The target was ribonuclease VapC from Bacteroidota.

Target sequence: MICLDTSVFIDYFRKKNKERTLLFQLADQRKTFLTTSITKFEVLRGATKAQQFFWETIFGRIEVLPFDDESANIAADIFQKLKSQNKLIGIPDLLIASVAIQHQLPLATLNTREFEKVNDLKLYSN

Starting nanobody, numbered sequentially: QVQLQESGGGLVQPGGSLRLSCAASGSTSSINLMGWYRQAPGKQRELVAAIDYGDIAAYADSVKGRFTISRDNAKNTVYLQMNSLKPEDTAVYYCTAAQYDARYDYWGQGTQVTVSS

This is the structural model for those sequences.
């Protein structure tokens, strides 16, 4: 099972050649997907009504993991570690990482540079 | 600009079928999603089906299993096959298209579908 971040969904939507997207390649390999409620928010906040209708169908077909109390504890720990190392990342990415770590899931992302800073996070490698 | 031209509406008895077509023309290269709204008198518009360039289809619960959306990417055309039609499907059906840059949805002029005994 693989957790998908926001960049994977946006990459799929923006490219006309869907076969070159990470999402398509992972689906072609028969991988099982999950995502986070943070990613769902990020995708939907920029969508038109037709696009939201499409995305709600997609998010209905994959498990969307909530950001909850345990995620919050993990996010705070990651924040303190990164702050002490002067390696802070954006808050949405931090919250996504906390959910993936909570569920012991590898994260698939096109933004590996930011997520590599989170030591406890496993990144899915192609 | 994108222009959308619908066809295929009409009058049909309950349980009957219709097939709607919508051809897109103009600046079509960035269209990533096409679909169908409908609007019954005195009601808000609702999306009934959408399909992306990768053939992933979305349906409203009220039409799922009865309606099928498809597209011909070479012709920039979307089709809506409507089977087992019910009186509550009576509405003006509008084709819609969205571009990947998320500016706004384009609309057709609409085609009337009437399901009546």
């Amino acid at each position: 099972m693989i957790c998908l971040d926001t960049s994977v969904f946006i990459d799929y939507f923006r490219k006309k050649n869907k076969e070159r997207t990470l999402l398509f390649q992972l689906a072609d390999q028969r991988k099982t997907f999950l995502t986070t409620s943070i990613t769902k928010f990020e995708v939907l906040r920029g969508a038109t009504k037709a696009q939201q209708f499409f995305w709600e169908t997609i998010f209905g077909r994959i498990e969307v993991l909530p950001f909850d109390d345990e995620s919050a504890n993990i996010a705070a720990d990651i924040f303190q570690k990164l702050k002490s190392q002067n390696k802070l990342i954006g808050i949405p990415d931090l919250l996504i990482a906390s959910v993936a770590i909570q569920h012991q899931l590898p994260l698939a992302t096109l933004n590996t540079r930011e997520f590599e800073k989170v030591n406890d996070l496993k990144l899915y490698s192609n | 600009q994108v222009q959308l031209q619908e066809s295929g509406g009409g009058l049909v008895q309950p349980g009957g079928s219709l097939r709607l077509s919508c051809a897109a023309s103009g600046s079509t290269s960035s269209i990533n999603l096409m679909g169908w709204y409908r609007q019954a008198p005195g009601k808000q518009r609702e999306l009934v089906a959408a399909i992306d360039y990768g053939d992933i289809a979305a349906y409203a619960d009220s039409v799922k299993g009865r309606f099928t959306i498809s597209r011909d990417n070479a012709k920039n055309t979307v089709y809506l096959q409507m089977n087992s039609l019910k009186p509550e499907d009576t509405a003006v059906y509008y084709c819609t298209a969205a571009q990947y840059d998320a500016r706004y949805d384009y609309w057709g002029q609409g085609t009337q579908v009437t399901v009546s005994s």

Every structure and binding outcome here was predicted by modelling, and none was measured.

## Mutant 1: positions 54 and 56

The first mutations were G to Q at position 54 and I to V at position 56, both in CDR2. G54 had grazed the target's Y12 and K18, while I56 lay against its Y12, F54 and I58. Predicted binding became far worse. No reliable pose emerged, perhaps because the loop needed glycine's flexibility or isoleucine's reach.

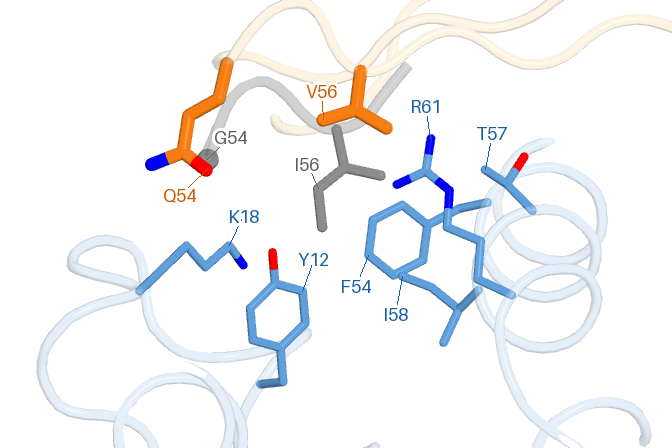
G to Q at position 54 and I to V at position 56 near target Y12, F54 and I58, with old side chains gray, new ones orange and target residues blue. Each close-up shows one of several predicted models, with close polar atoms joined by dashes; the text counts only contacts that most of the models share.

## Mutant 2: positions 57 and 103

Next came A to P at position 57 in CDR2 and R to G at position 103 in CDR3. A57's backbone had hydrogen-bonded to target R61, and R103 had no lasting contact. The complex was predicted to be tighter, and both mutations were kept. P57 retained the bond and G103 brushed target T48. Proline may have steadied the backbone, or losing a positive charge may have suited this basic surface.

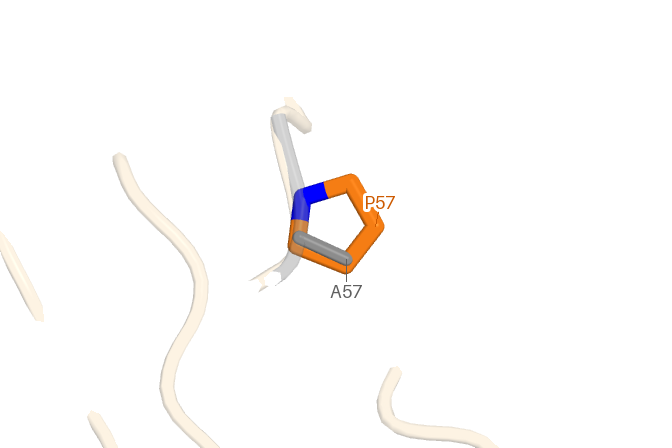
A to P at position 57, with no target residue close enough to draw.

## Mutant 3: position 53

Y to V at position 53 removed a CDR2 ring that rested on target K16. This was a large downgrade to predicted binding. The complex could not be modelled confidently, possibly because valine was too short to support the lysine's long side chain.

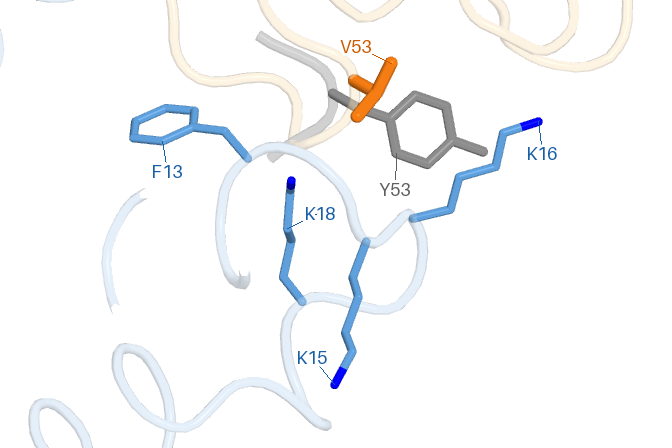
Y to V at position 53, near target F13, K15, K16 and K18.

## Mutant 4: position 57

P to Y at position 57 replaced the proline whose backbone bonded to target R61. The binder was expected to grip far more loosely than the best design so far. Tyrosine only skimmed target T57 and R61, and binder L33 lost target A50. The backbone bond may have depended on a compact residue here.

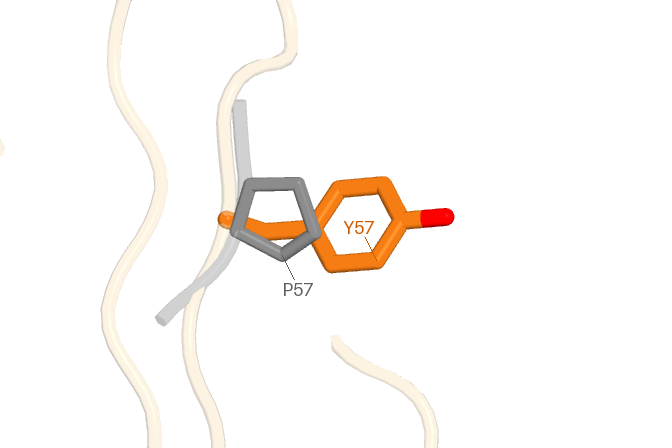
P to Y at position 57, with no target residue within drawing range.

## Mutant 5: positions 52 and 103

D to M at position 52 accompanied G to T at position 103. In CDR2, D52 had hydrogen-bonded to target Y12 and touched target F54, while G103 grazed target T48. Computed affinity fell sharply. M52 touched target Y12, F13 and F54 without the bond, T103 remained peripheral, and contacts shifted elsewhere. The missing bond was a plausible cause.

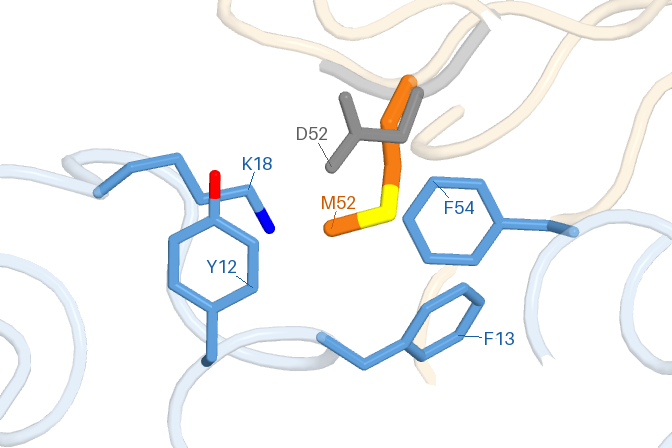
D to M at position 52, near target Y12, F13 and F54.

## Mutant 6: position 103

G to I at position 103 added bulk where glycine had brushed target T48. It left predicted binding about the same and was not kept. Binder L33 lost target F13, but isoleucine itself hardly met T48, suggesting room to spare at this edge.

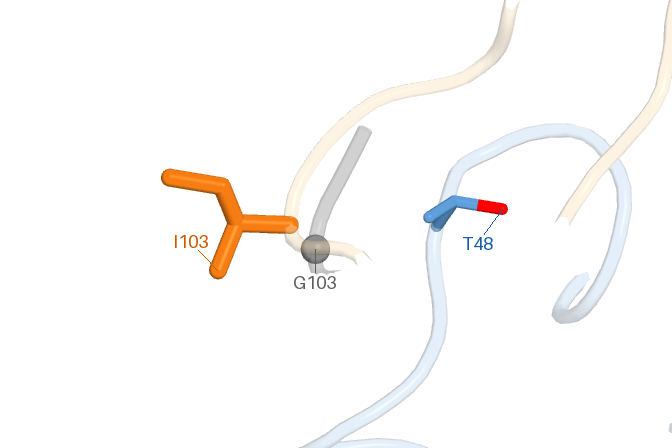
G to I at position 103, beside target T48.

## Mutant 7: positions 52 and 105

This mutant combined D to L at position 52 with D to P at position 105. D52 had bonded to target Y12, and CDR3's D105 to target T48 and the backbone of target A50. The predicted complex was far looser. It had no dependable pose, probably because neither new side chain could form hydrogen bonds.

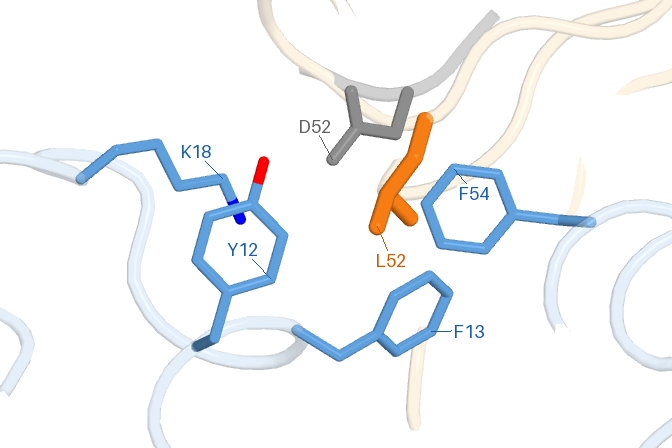
D to L at position 52, laid onto the earlier design's pose near target Y12, F13 and F54.

## Mutant 8: position 29

S to W at position 29 enlarged a CDR1 residue whose backbone bonded to target K16. The mutation was roughly neutral for modelled binding and was set aside. Tryptophan kept the bond, which presumably depended little on the side chain.

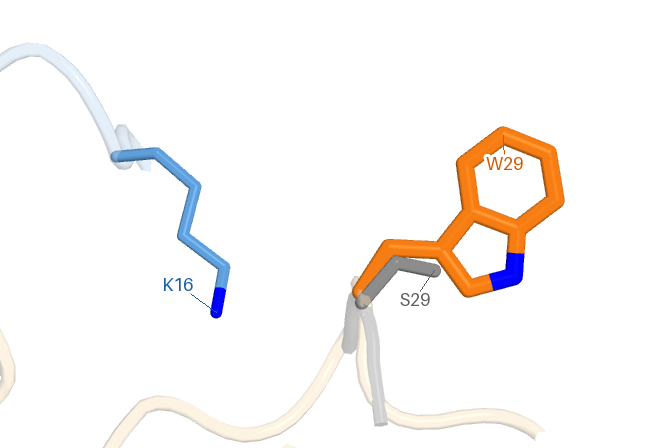
S to W at position 29, beside target K16.

## Mutant 9: position 105

D to Q at position 105 changed only the aspartate that bonded to target T48 and A50. The predicted grip was far weaker than that of the best design so far. No convincing pose was found, suggesting that a longer, neutral amide could not replace the short carboxylate.

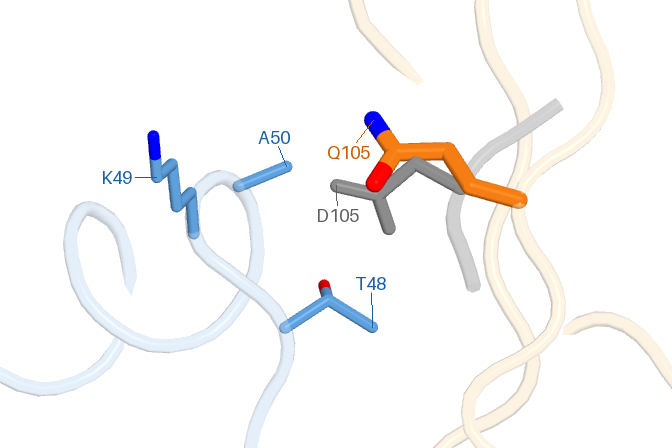
D to Q at position 105, near target T48, K49 and A50.

## Mutant 10: position 98

A to S at position 98 added a hydroxyl to a CDR3 residue lying against target Q51. It boosted predicted affinity and was carried forward. Serine hydrogen-bonded to Q51, which apparently outweighed L33's lost contact with target F13 and I56's with target Y12 and I58.

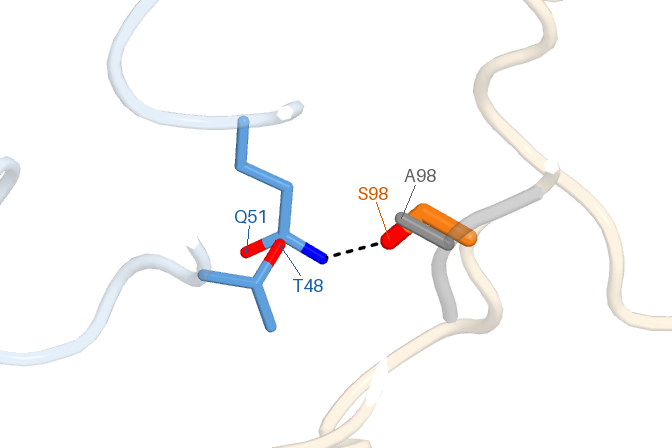
A to S at position 98, near target T48 and Q51.

## Mutant 11: positions 29 and 96

S to E at position 29 came with T to K at position 96. S29's backbone had bonded to target K16, while T96 in CDR3 had no persistent contact. The pair greatly worsened predicted binding and gave no reliable pose. Since position 29 had tolerated tryptophan, lysine may have disturbed the base of CDR3, though glutamate could also have been responsible.

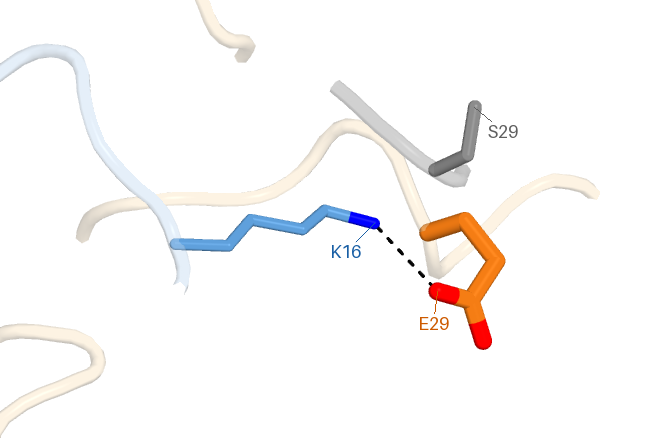
S to E at position 29, beside target K16.

## Mutant 12: positions 32 and 56

The mutations were N to H at position 32 and I to E at position 56. In CDR1, N32 had touched target F13 and bonded to its backbone, while I56 leaned on target F54. A much looser complex was predicted. Its pose was uncertain, but a charge beside that hydrophobic patch was probably costly.

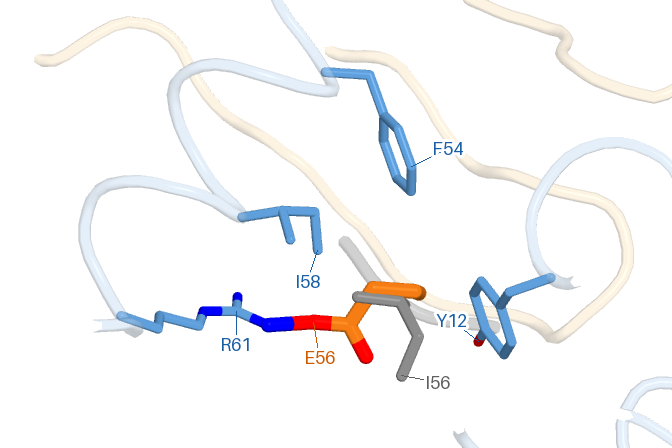
I to E at position 56, near target Y12, F54, I58 and R61.

## Mutant 13: position 101

D to T at position 101 replaced a CDR3 aspartate that formed a salt bridge with target R14. This was about neutral for predicted binding and was not retained. Threonine made no lasting contact. The bridge may have been worth little, or gains such as S98's bond to target T48 may have compensated.

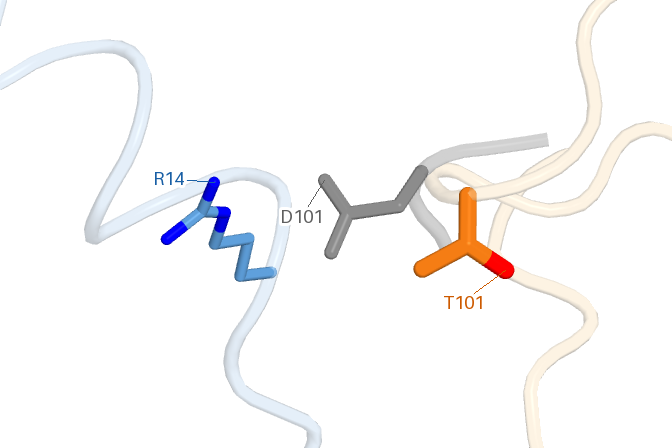
D to T at position 101, beside target R14.

## Mutant 14: positions 54 and 56

G to E at position 54 was paired with I to K at position 56. G54 had skimmed target Y12 and K18, and I56 had rested on target F54. The binder was expected to hold far more loosely. It could not be placed confidently, again suggesting a need for glycine's flexibility, isoleucine's hydrophobic bulk, or both.

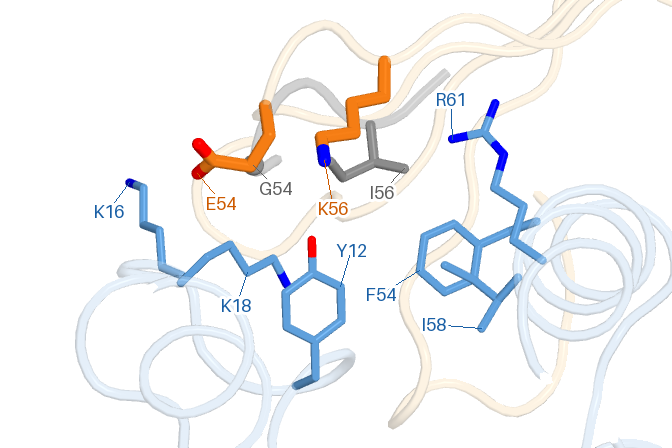
G to E at position 54 and I to K at position 56, near target Y12, K18 and F54.

## Mutant 15: positions 33 and 105

L to I at position 33 joined D to E at position 105. CDR1's L33 had nestled against target A50, Q51 and F54, and D105 had bonded to target T48 and A50. Computed affinity dropped steeply. Both replacements kept those contacts, but binder A50 and A60 lost target F53. The altered shapes may have shifted the binder, although the contacts did not clearly explain so large a drop.

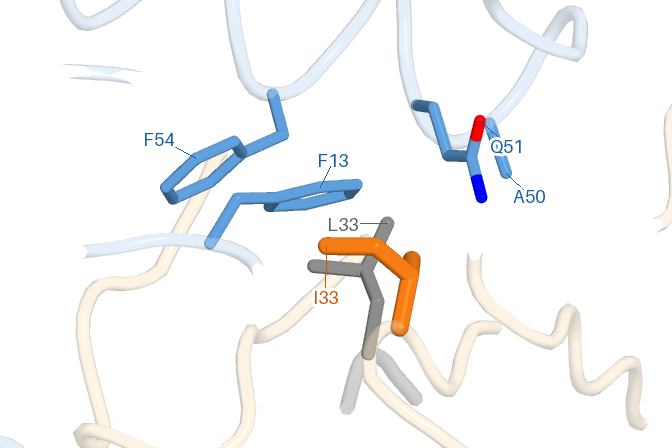
L to I at position 33, near target F13, A50, Q51 and F54.

## Mutant 16: positions 32 and 100

N to A at position 32 came with Y to A at position 100. N32 had bonded to the backbone of target F13, and CDR3's Y100 had lain across target F13 to K16. The pair improved predicted binding and was kept. A32 still touched target F13, and A100 target F13 and R14. Smaller side chains may have allowed a closer fit, as L33 regained target F13 and S98 bonded to target T48.

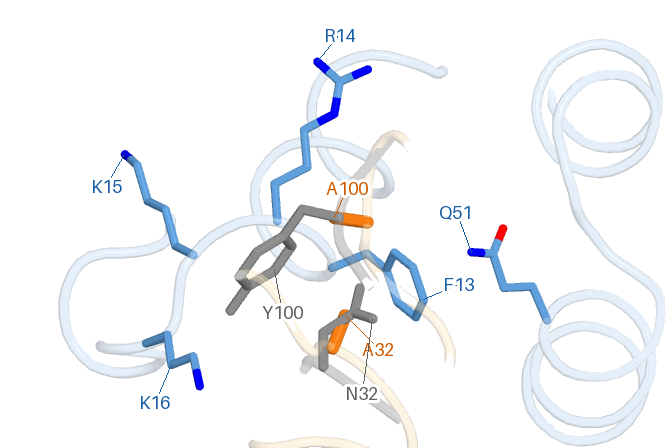
N to A at position 32 and Y to A at position 100, near target F13, R14 and K16.

## Mutant 17: positions 31 and 52

I to Q at position 31 accompanied D to F at position 52. I31 in CDR1 had grazed target K16, and D52 had bonded to target Y12. The complex was predicted to be far looser than with the best design so far. No trustworthy pose emerged, perhaps because phenylalanine crowded the site and could not supply that bond.

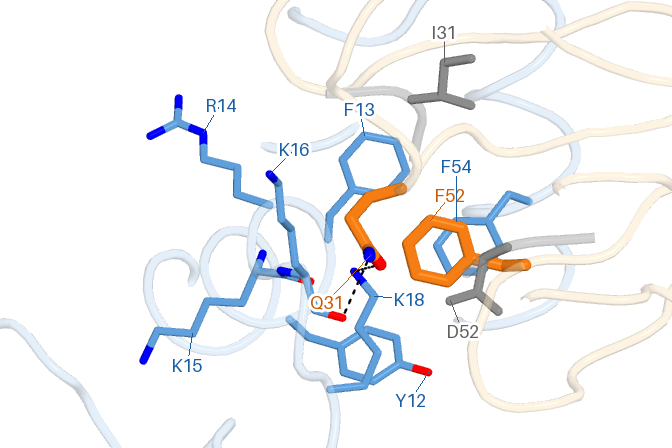
I to Q at position 31 and D to F at position 52, near target Y12, F13, K16 and F54.

## What the predictions favored

Mutant 16 was the best overall, with far better predicted binding than the start. It carried A32, P57, S98, A100 and G103.

Final sequence: QVQLQESGGGLVQPGGSLRLSCAASGSTSSIALMGWYRQAPGKQRELVAAIDYGDIPAYADSVKGRFTISRDNAKNTVYLQMNSLKPEDTAVYYCTASQADAGYDYWGQGTQVTVSS

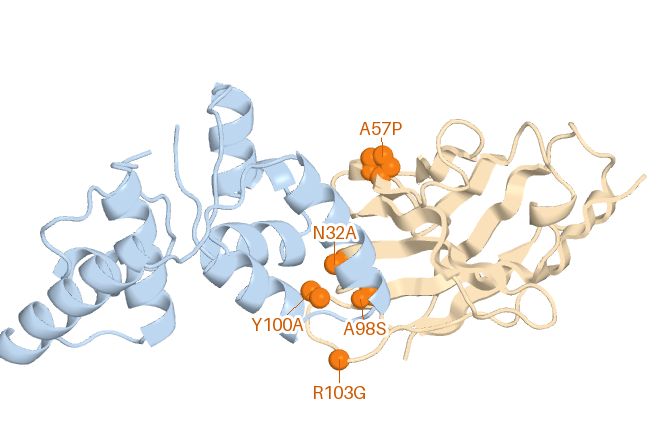
The final complex, with the target pale blue, the binder pale orange and side chains that differ from the start as orange spheres.

The predictions favored a binder that covered the target's Y12, F13, F53, F54 and I58 with nonpolar side chains, including L33, L47, I56 and the alanines at 50 and 58. Around them, they favored Y53 against target K16 and short aspartates for hydrogen bonds, at 52 to target Y12 and at 105 to target T48 and A50. Among these, only Y53 and D105 were tested alone.

A small hydroxyl at 98, near target T48 and Q51, was the one gain traced to a single mutation. P57 with G103, and A32 with A100, helped as pairs, while positions 29, 101 and 103 each tolerated a substitution. The predictions disfavored valine at 53, tyrosine at 57 and glutamine at 105, along with every combination that made position 52 hydrophobic or replaced G54, I56 or D105.